Side-chain changes in a nanobody modelled against a sulfur carrier subunit

A lone tyrosine is the only aromatic residue at this site on the molybdopterin synthase sulfur carrier subunit from Acinetobacter. It shares the surface with aliphatic strand residues and an acidic loop.

Target sequence: MLQSNSTIQIKIEAYGAVEKLLPANLVIYSPPNSDIGAVLSQVMSLYPEAKTLIERCACAIGEDIIPRHLVIEHAITLVLLSPVAGG

Starting nanobody: QLQLVESGGGLVQAGGSLRLSCTASGSKYLRGWFRQGPGKEREFVAVISRSSTTTYYVDSVKGRFTISRDNAKNTLYLQMNSLKSEDTAVYYCAAIYSGPGSEKYWGKGTRVTVSS

Predicted structure:
């Protein structure tokens, strides 16, 4: 195996309808150089009921809305903003 | 310490308009509006990036609500047109930083009531 133990911690914060389909305090560990899309594929694999909503979410890191092809180099908190209102 | 002060809520008839504002110190945050309707959980409404170049809205308000910010005045706005009874809620402005050491700040809320 050529890979080290290095993984990047990604906290998921969900707002809107998608929040109800994911656990509070969800954390994903990802290899270095994964993009946002790869992280979200892991979340959808763990929580397949949320897949449709996650596919439509806006994604944000820090102060910016970011594209899914953004490569992750450090630990982040990834914000998911559901376009569909709950209720 | 970040303080958020909302204003602009009130009673309005369906089809009417309101403009909400929210003043906060600092401009590094993703800024947004959330709302909580009677008997409902808080839900996302709109968000705007620091540079004001990217906005995103919940589907139920697209075409009716416009988020904007004035970074020189540290003020966030929500223009609400064509209001419907389902828009009745307490509206909260938010400042969110979701990098390392993530921070979330909420205002006290401003009540919007849309009568039919």
């Amino acid at each position: 195996m050529l890979q080290s133990n290095s993984t990047i911690q990604i906290k998921i914060e969900a707002y809107g309808a998608v929040e109800k389909l994911l656990p509070a305090n969800l954390v994903i560990y990802s290899p270095p150089n994964s993009d946002i899309g790869a992280v979200l594929s892991q979340v959808m694999s763990l929580y397949p009921e949320a897949k449709t909503l996650i596919e439509r979410c806006a994604c944000a890191i820090g102060e910016d809305i970011i594209p899914r092809h953004l490569v992750i180099e450090h630990a982040i908190t990834l914000v998911l903003l559901s376009p569909v209102a709950g209720g | 310490q970040l303080q958020l002060v909302e204003s602009g809520g009130g009673l309005v008839q369906a089809g009417g308009s309101l403009r909400l504002s929210c003043t906060a110190s600092g401009s590094k945050y993703l800024r947004g509006w959330f709302r909580q309707g009677p008997g409902k959980e808080r839900e996302f409404v709109a968000v705007i990036s620091r540079s004001s170049t990217t906005t995103y809205y919940v589907d139920s308000v697209k075409g009716r609500f416009t988020i904007s910010r004035d970074n020189a005045k540290n003020t966030l706005y929500l223009q609400m047109n064509s209001l419907k009874s389902e828009d009745t809620a307490v509206y909260y402005c938010a400042a969110i930083y979701s990098g390392p050491g993530s921070e979330k700040y909420w205002g006290k809320g401003t009540r919007v009531t849309v009568s039919s």

All structures and binding effects described here come from computation and await testing at the bench. Numbering runs sequentially along each chain and follows no antibody scheme.

At the outset, binder F34 rests against the target's tyrosine, Y15, while binder F44, V47 and Y56 gather on target L81. Binder L30 and R50 meet E63 in the target's acidic loop.

(1) S49Y, in CDR2, gives a poorer predicted binder. The serine only grazes target E63 and D64, and with tyrosine the nanobody cannot be placed reliably. There may be too little room beside this loop for a ring.

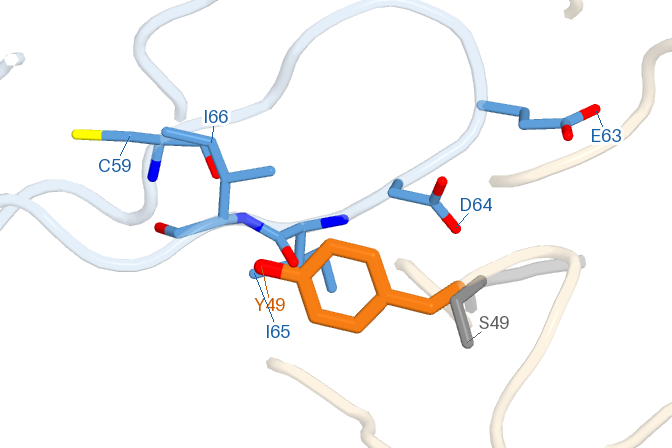
S49Y overlaid on the earlier pose near target E63, D64 and I65, with the old side chain gray, the new one orange and target residues blue. Each close-up shows one of several predicted models, with close polar atoms joined by dashes; the description keeps to bonds found in a majority of the models.

(2) G99A, in CDR3, also weakens predicted binding. The glycine lies at the fringe of target G62, and the variant has no dependable pose. The added methyl may crowd the loop or restrict a backbone shape that glycine allows.

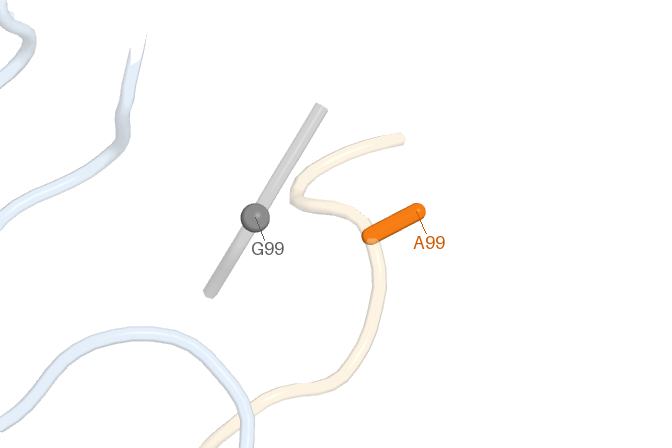
G99A overlaid on the earlier pose, with no target residue near enough to draw.

(3) Together, S27T, R50L and I96N make a poorer predicted binder. Leucine cannot keep the salt bridge from R50 to target E63, while I96 had only brushed target G62 and S27 had no lasting contact. The variant's placement is uncertain, and no single change can be blamed.

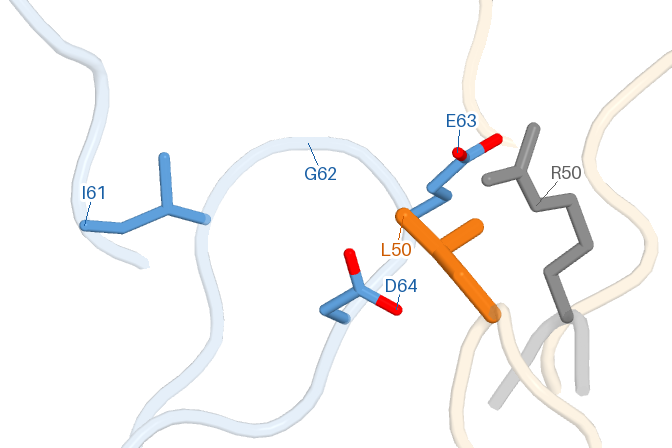
R50L overlaid on the earlier pose beside target I61, G62, E63 and D64.

(4) R31M, at the end of CDR1, yields a better predicted binder and becomes the working design. Neither side chain touches the target steadily. Elsewhere, binder E41 gains a salt bridge to target K20 and binder E43 meets target V84, so the benefit is probably indirect.

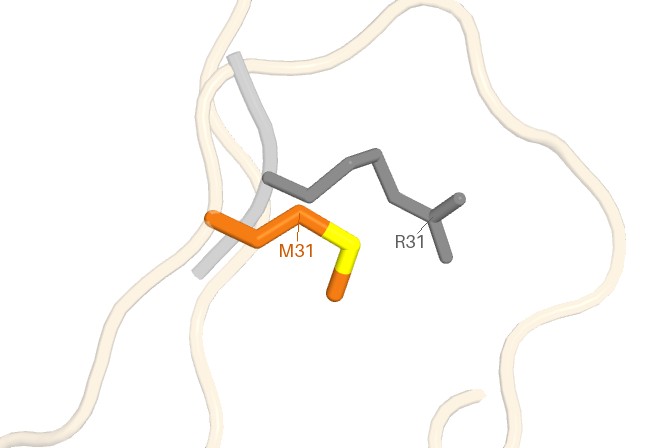
R31M, with no target residue within drawing range.

(5) With S102Y in CDR3, predicted binding is about the same, and serine stays. Its hydrogen bond to target E13 gives way to packing against target E13 and T77 and a hydrogen bond to target Y15. Framework contacts are both gained and lost, and these exchanges may cancel.

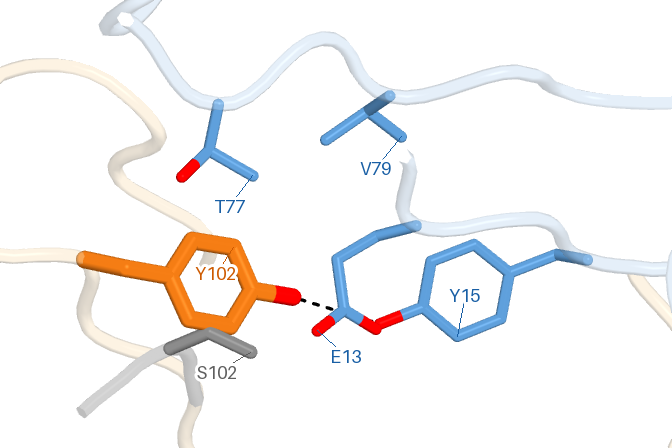
S102Y among target E13, Y15, T77 and V79.

(6) R50K makes an equivalent predicted binder and is not kept. Lysine preserves the packing and backbone hydrogen bond with target E63 but loses the salt bridge, which suggests that this charge pair contributes little.

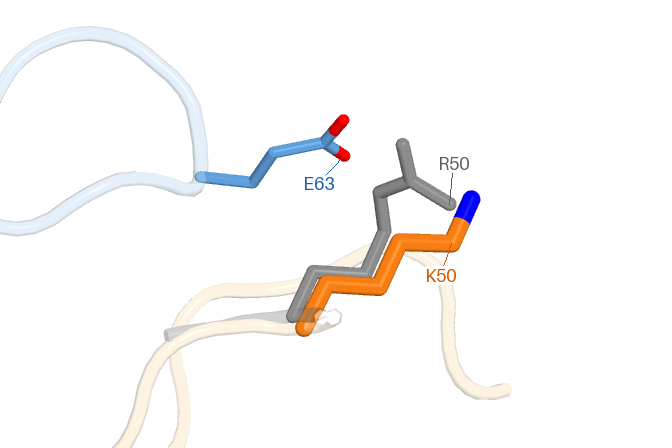
R50K beside target E63.

(7) K28P, T53D and P100D, one in each CDR, produce a far poorer predicted binder. Of the original residues, only K28 has even a marginal contact, with target E63, and the variant finds no reliable pose. Altered loop shapes or added negative charge near an acidic site could be responsible.

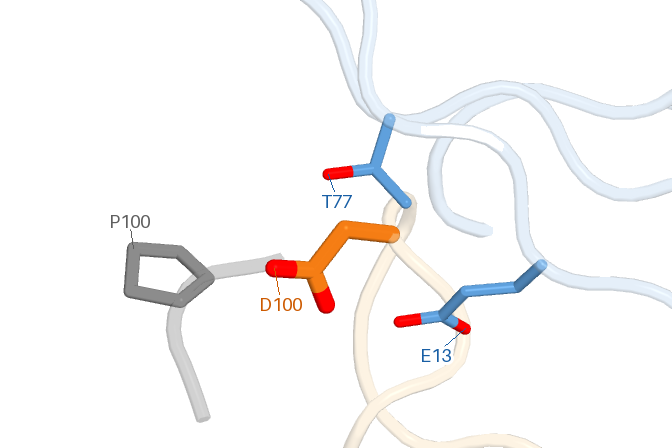
P100D overlaid on the earlier pose near target E13 and T77.

(8) T54D, in CDR2, leaves predicted binding essentially unchanged, so threonine remains. Both residues lie against target I65. Tolerance of a charge suggests that this position is partly exposed to solvent.

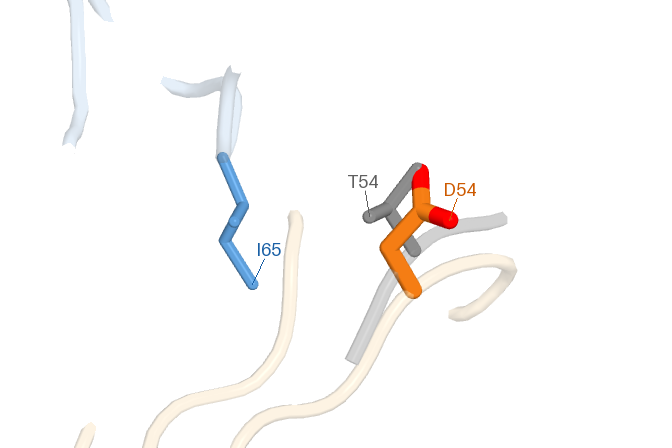
T54D next to target I65.

(9) Y56W, just beyond CDR2, is neither a better nor a poorer predicted binder and is set aside. Tryptophan retains the tyrosine's contacts with target A58 and I65 and also reaches C57. The larger ring appears to fit without adding anything useful.

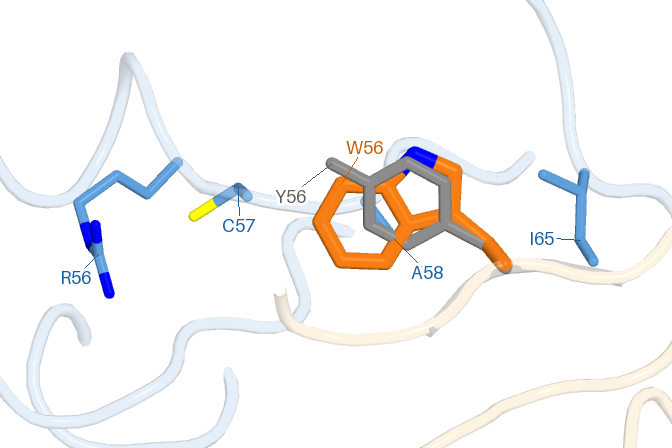
Y56W with target R56, C57, A58 and I65.

(10) A far poorer predicted binder results from V47L, just before CDR2. Valine sits against target I65 and L81, whereas the leucine variant cannot be positioned with confidence. Leucine suits these hydrophobic partners chemically, so its greater length or different branching is the likely problem.

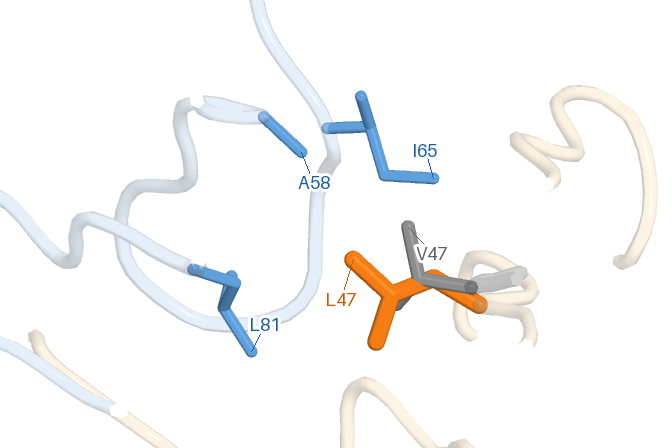
V47L overlaid on the earlier pose against target A58, I65 and L81.

(11) K28A, T54S and Y97R give a better predicted binder, and all three are carried forward. In CDR3, R97 packs against target E63, which the tyrosine only skimmed, and its positive charge may suit the acidic loop. Positions 28 and 54 keep their contacts, and binder F34 gains one with target L81. This round alone cannot apportion the credit.

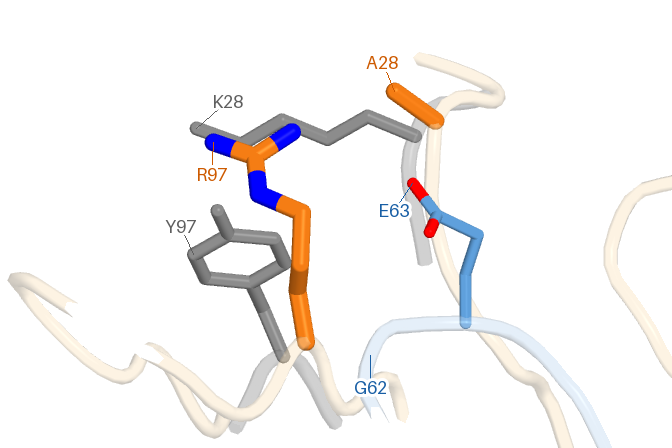
Y97R and K28A with target G62 and E63.

(12) S54D gives a comparable predicted binder, and serine is retained. Contact with target I65 persists, as in round 8, again suggesting that several small side chains can serve here.

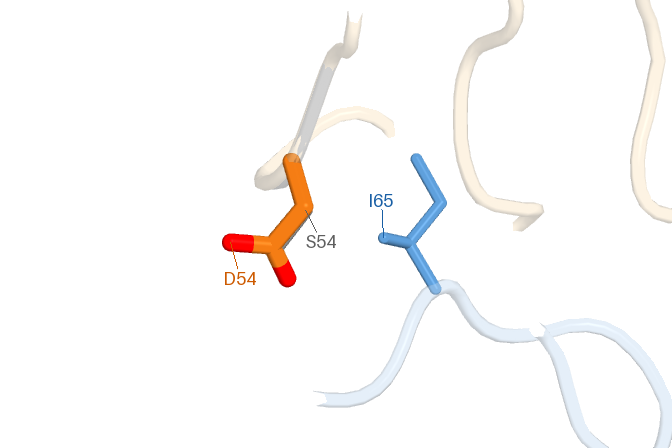
S54D beside target I65.

(13) R50W is a better predicted binder and takes over as the working design. Tryptophan gives up the salt bridge to target E63, keeps the packing and backbone hydrogen bond, and adds a bond from its own backbone to target D64. Binder L30 now meets target A60 and D64, and binder S49 also meets D64. A closer fit around the loop seems to outweigh charge pairing.

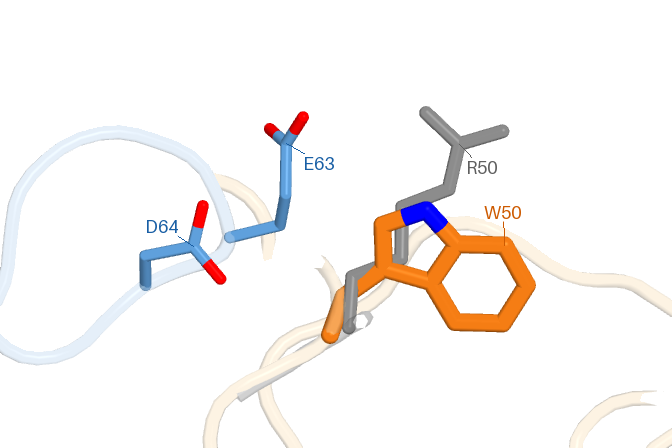
R50W alongside target E63 and D64.

(14) Combining T53D, R97Y and P100Y makes a much poorer predicted binder. Positions 53 and 100 lack steady contacts before and after. Residue 97 moves from the edge of target G62 and E63 toward E13, Y15 and V79, and binder L30 and S49 lose their new contacts. The nanobody appears to shift, though the cause is not isolated.

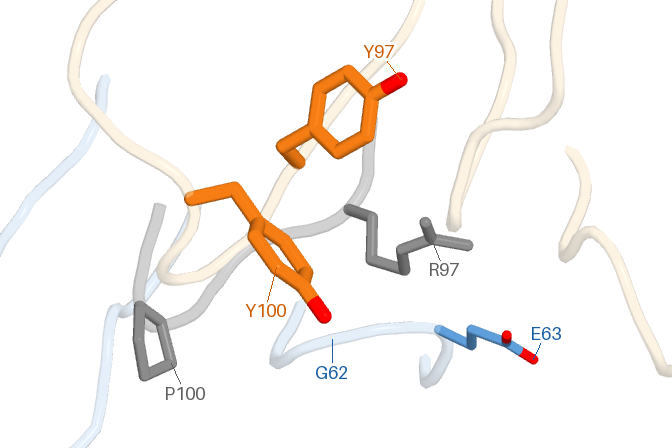
R97Y and P100Y with target G62 and E63.

(15) W50R, T53D and P100Y together lower predicted binding. Arginine keeps the tryptophan's contacts with target E63 and D64, and the other two positions still make no steady contact, but binder L30 leaves target A60. Undoing round 13 could explain the decline, although the accompanying changes may contribute.

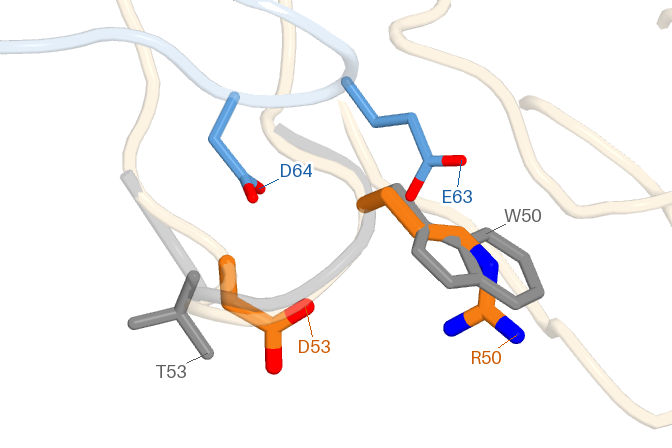
W50R and T53D with target E63 and D64.

(16) The reversal A28K, in CDR1, is a poorer predicted binder. Either residue only grazes target E63, yet binder S51 loses a hydrogen bond to target D64. This supports a role for alanine in the gain of round 11, though the contacts at position 28 do not explain it.

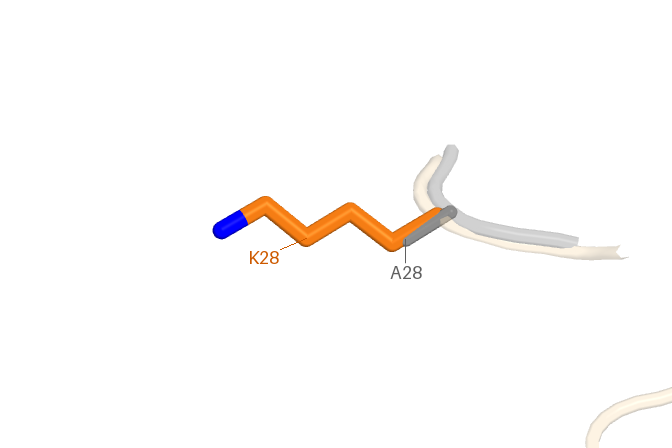
A28K, with no target residue close enough to appear.

(17) W50R, S54D and R97Y yield a far poorer predicted binder. Arginine recovers the salt bridge to target E63 but loses the backbone hydrogen bonds to the loop. Binder D54, tolerated earlier, now lies near the like charge of target D64, and residue 97 drifts toward target Y15. Binder L30 and S49 lose the same contacts as in round 14, which casts suspicion on the shared R97Y without proving it responsible.

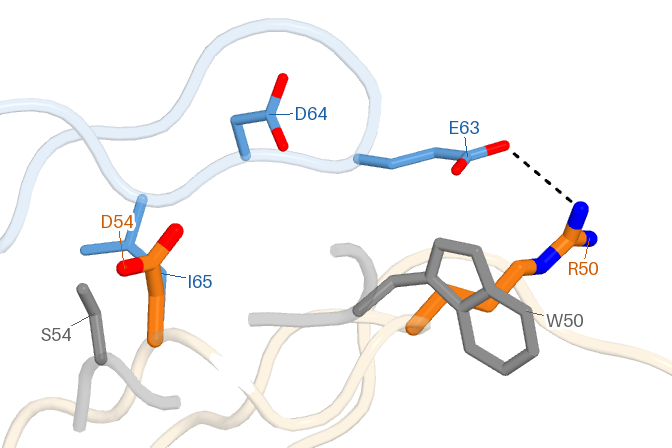
W50R and S54D with target E63, D64 and I65.

(18) V47T gives a better predicted binder and is kept. Threonine rests on target I65 and L81 as valine does, and unlike leucine it preserves valine's size and branching, which probably explains the fit. The contacts do not account for the improvement, as the only difference is a lost backbone hydrogen bond between binder F44 and target S82.

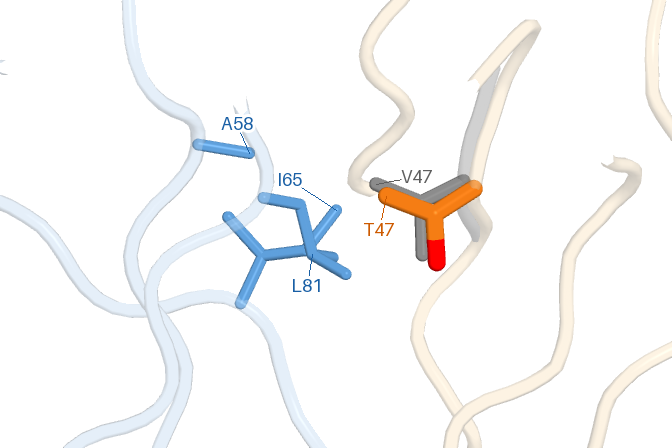
V47T against target A58, I65 and L81.

The best design overall carries K28A, R31M, V47T, R50W, T54S and Y97R, and is a far better predicted binder than the starting nanobody.

Final sequence: QLQLVESGGGLVQAGGSLRLSCTASGSAYLMGWFRQGPGKEREFVATISWSSTSTYYVDSVKGRFTISRDNAKNTLYLQMNSLKSEDTAVYYCAAIRSGPGSEKYWGKGTRVTVSS

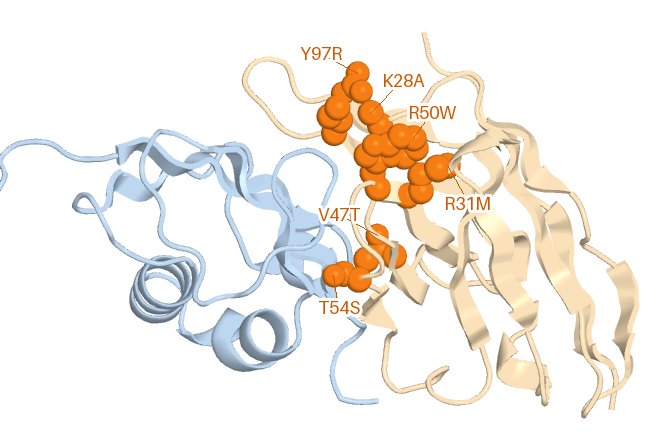
The final complex, with the target pale blue, the binder pale orange and side chains that differ from the start as orange spheres.

The predictions favor a binder that fits closely around the target's acidic loop while covering the neighboring strands. In the confidently modelled final interface, binder L30, S49, W50, S51 and S98 hold target G62 through I65, largely by hydrogen bonds involving the backbone. Binder F34, I96 and K104 cover target Y15, binder F44 and T47 cover target L81, and binder Y56 lies on target C57 and A58. Binder E41 pairs with target K20.

The preferred binder side chains are tryptophan at 50, a compact beta-branched residue at 47, ideally threonine, alanine over lysine at 28, and methionine over arginine at 31. Arginine at 97 is supported only by combined changes. Position 56 accepts tyrosine or tryptophan, and 54 accepts small polar residues. The predictions argue against tyrosine at 49, leucine at 47 and alanine in place of G99. They also disfavor T53D paired with replacement of P100, although neither change is tested alone.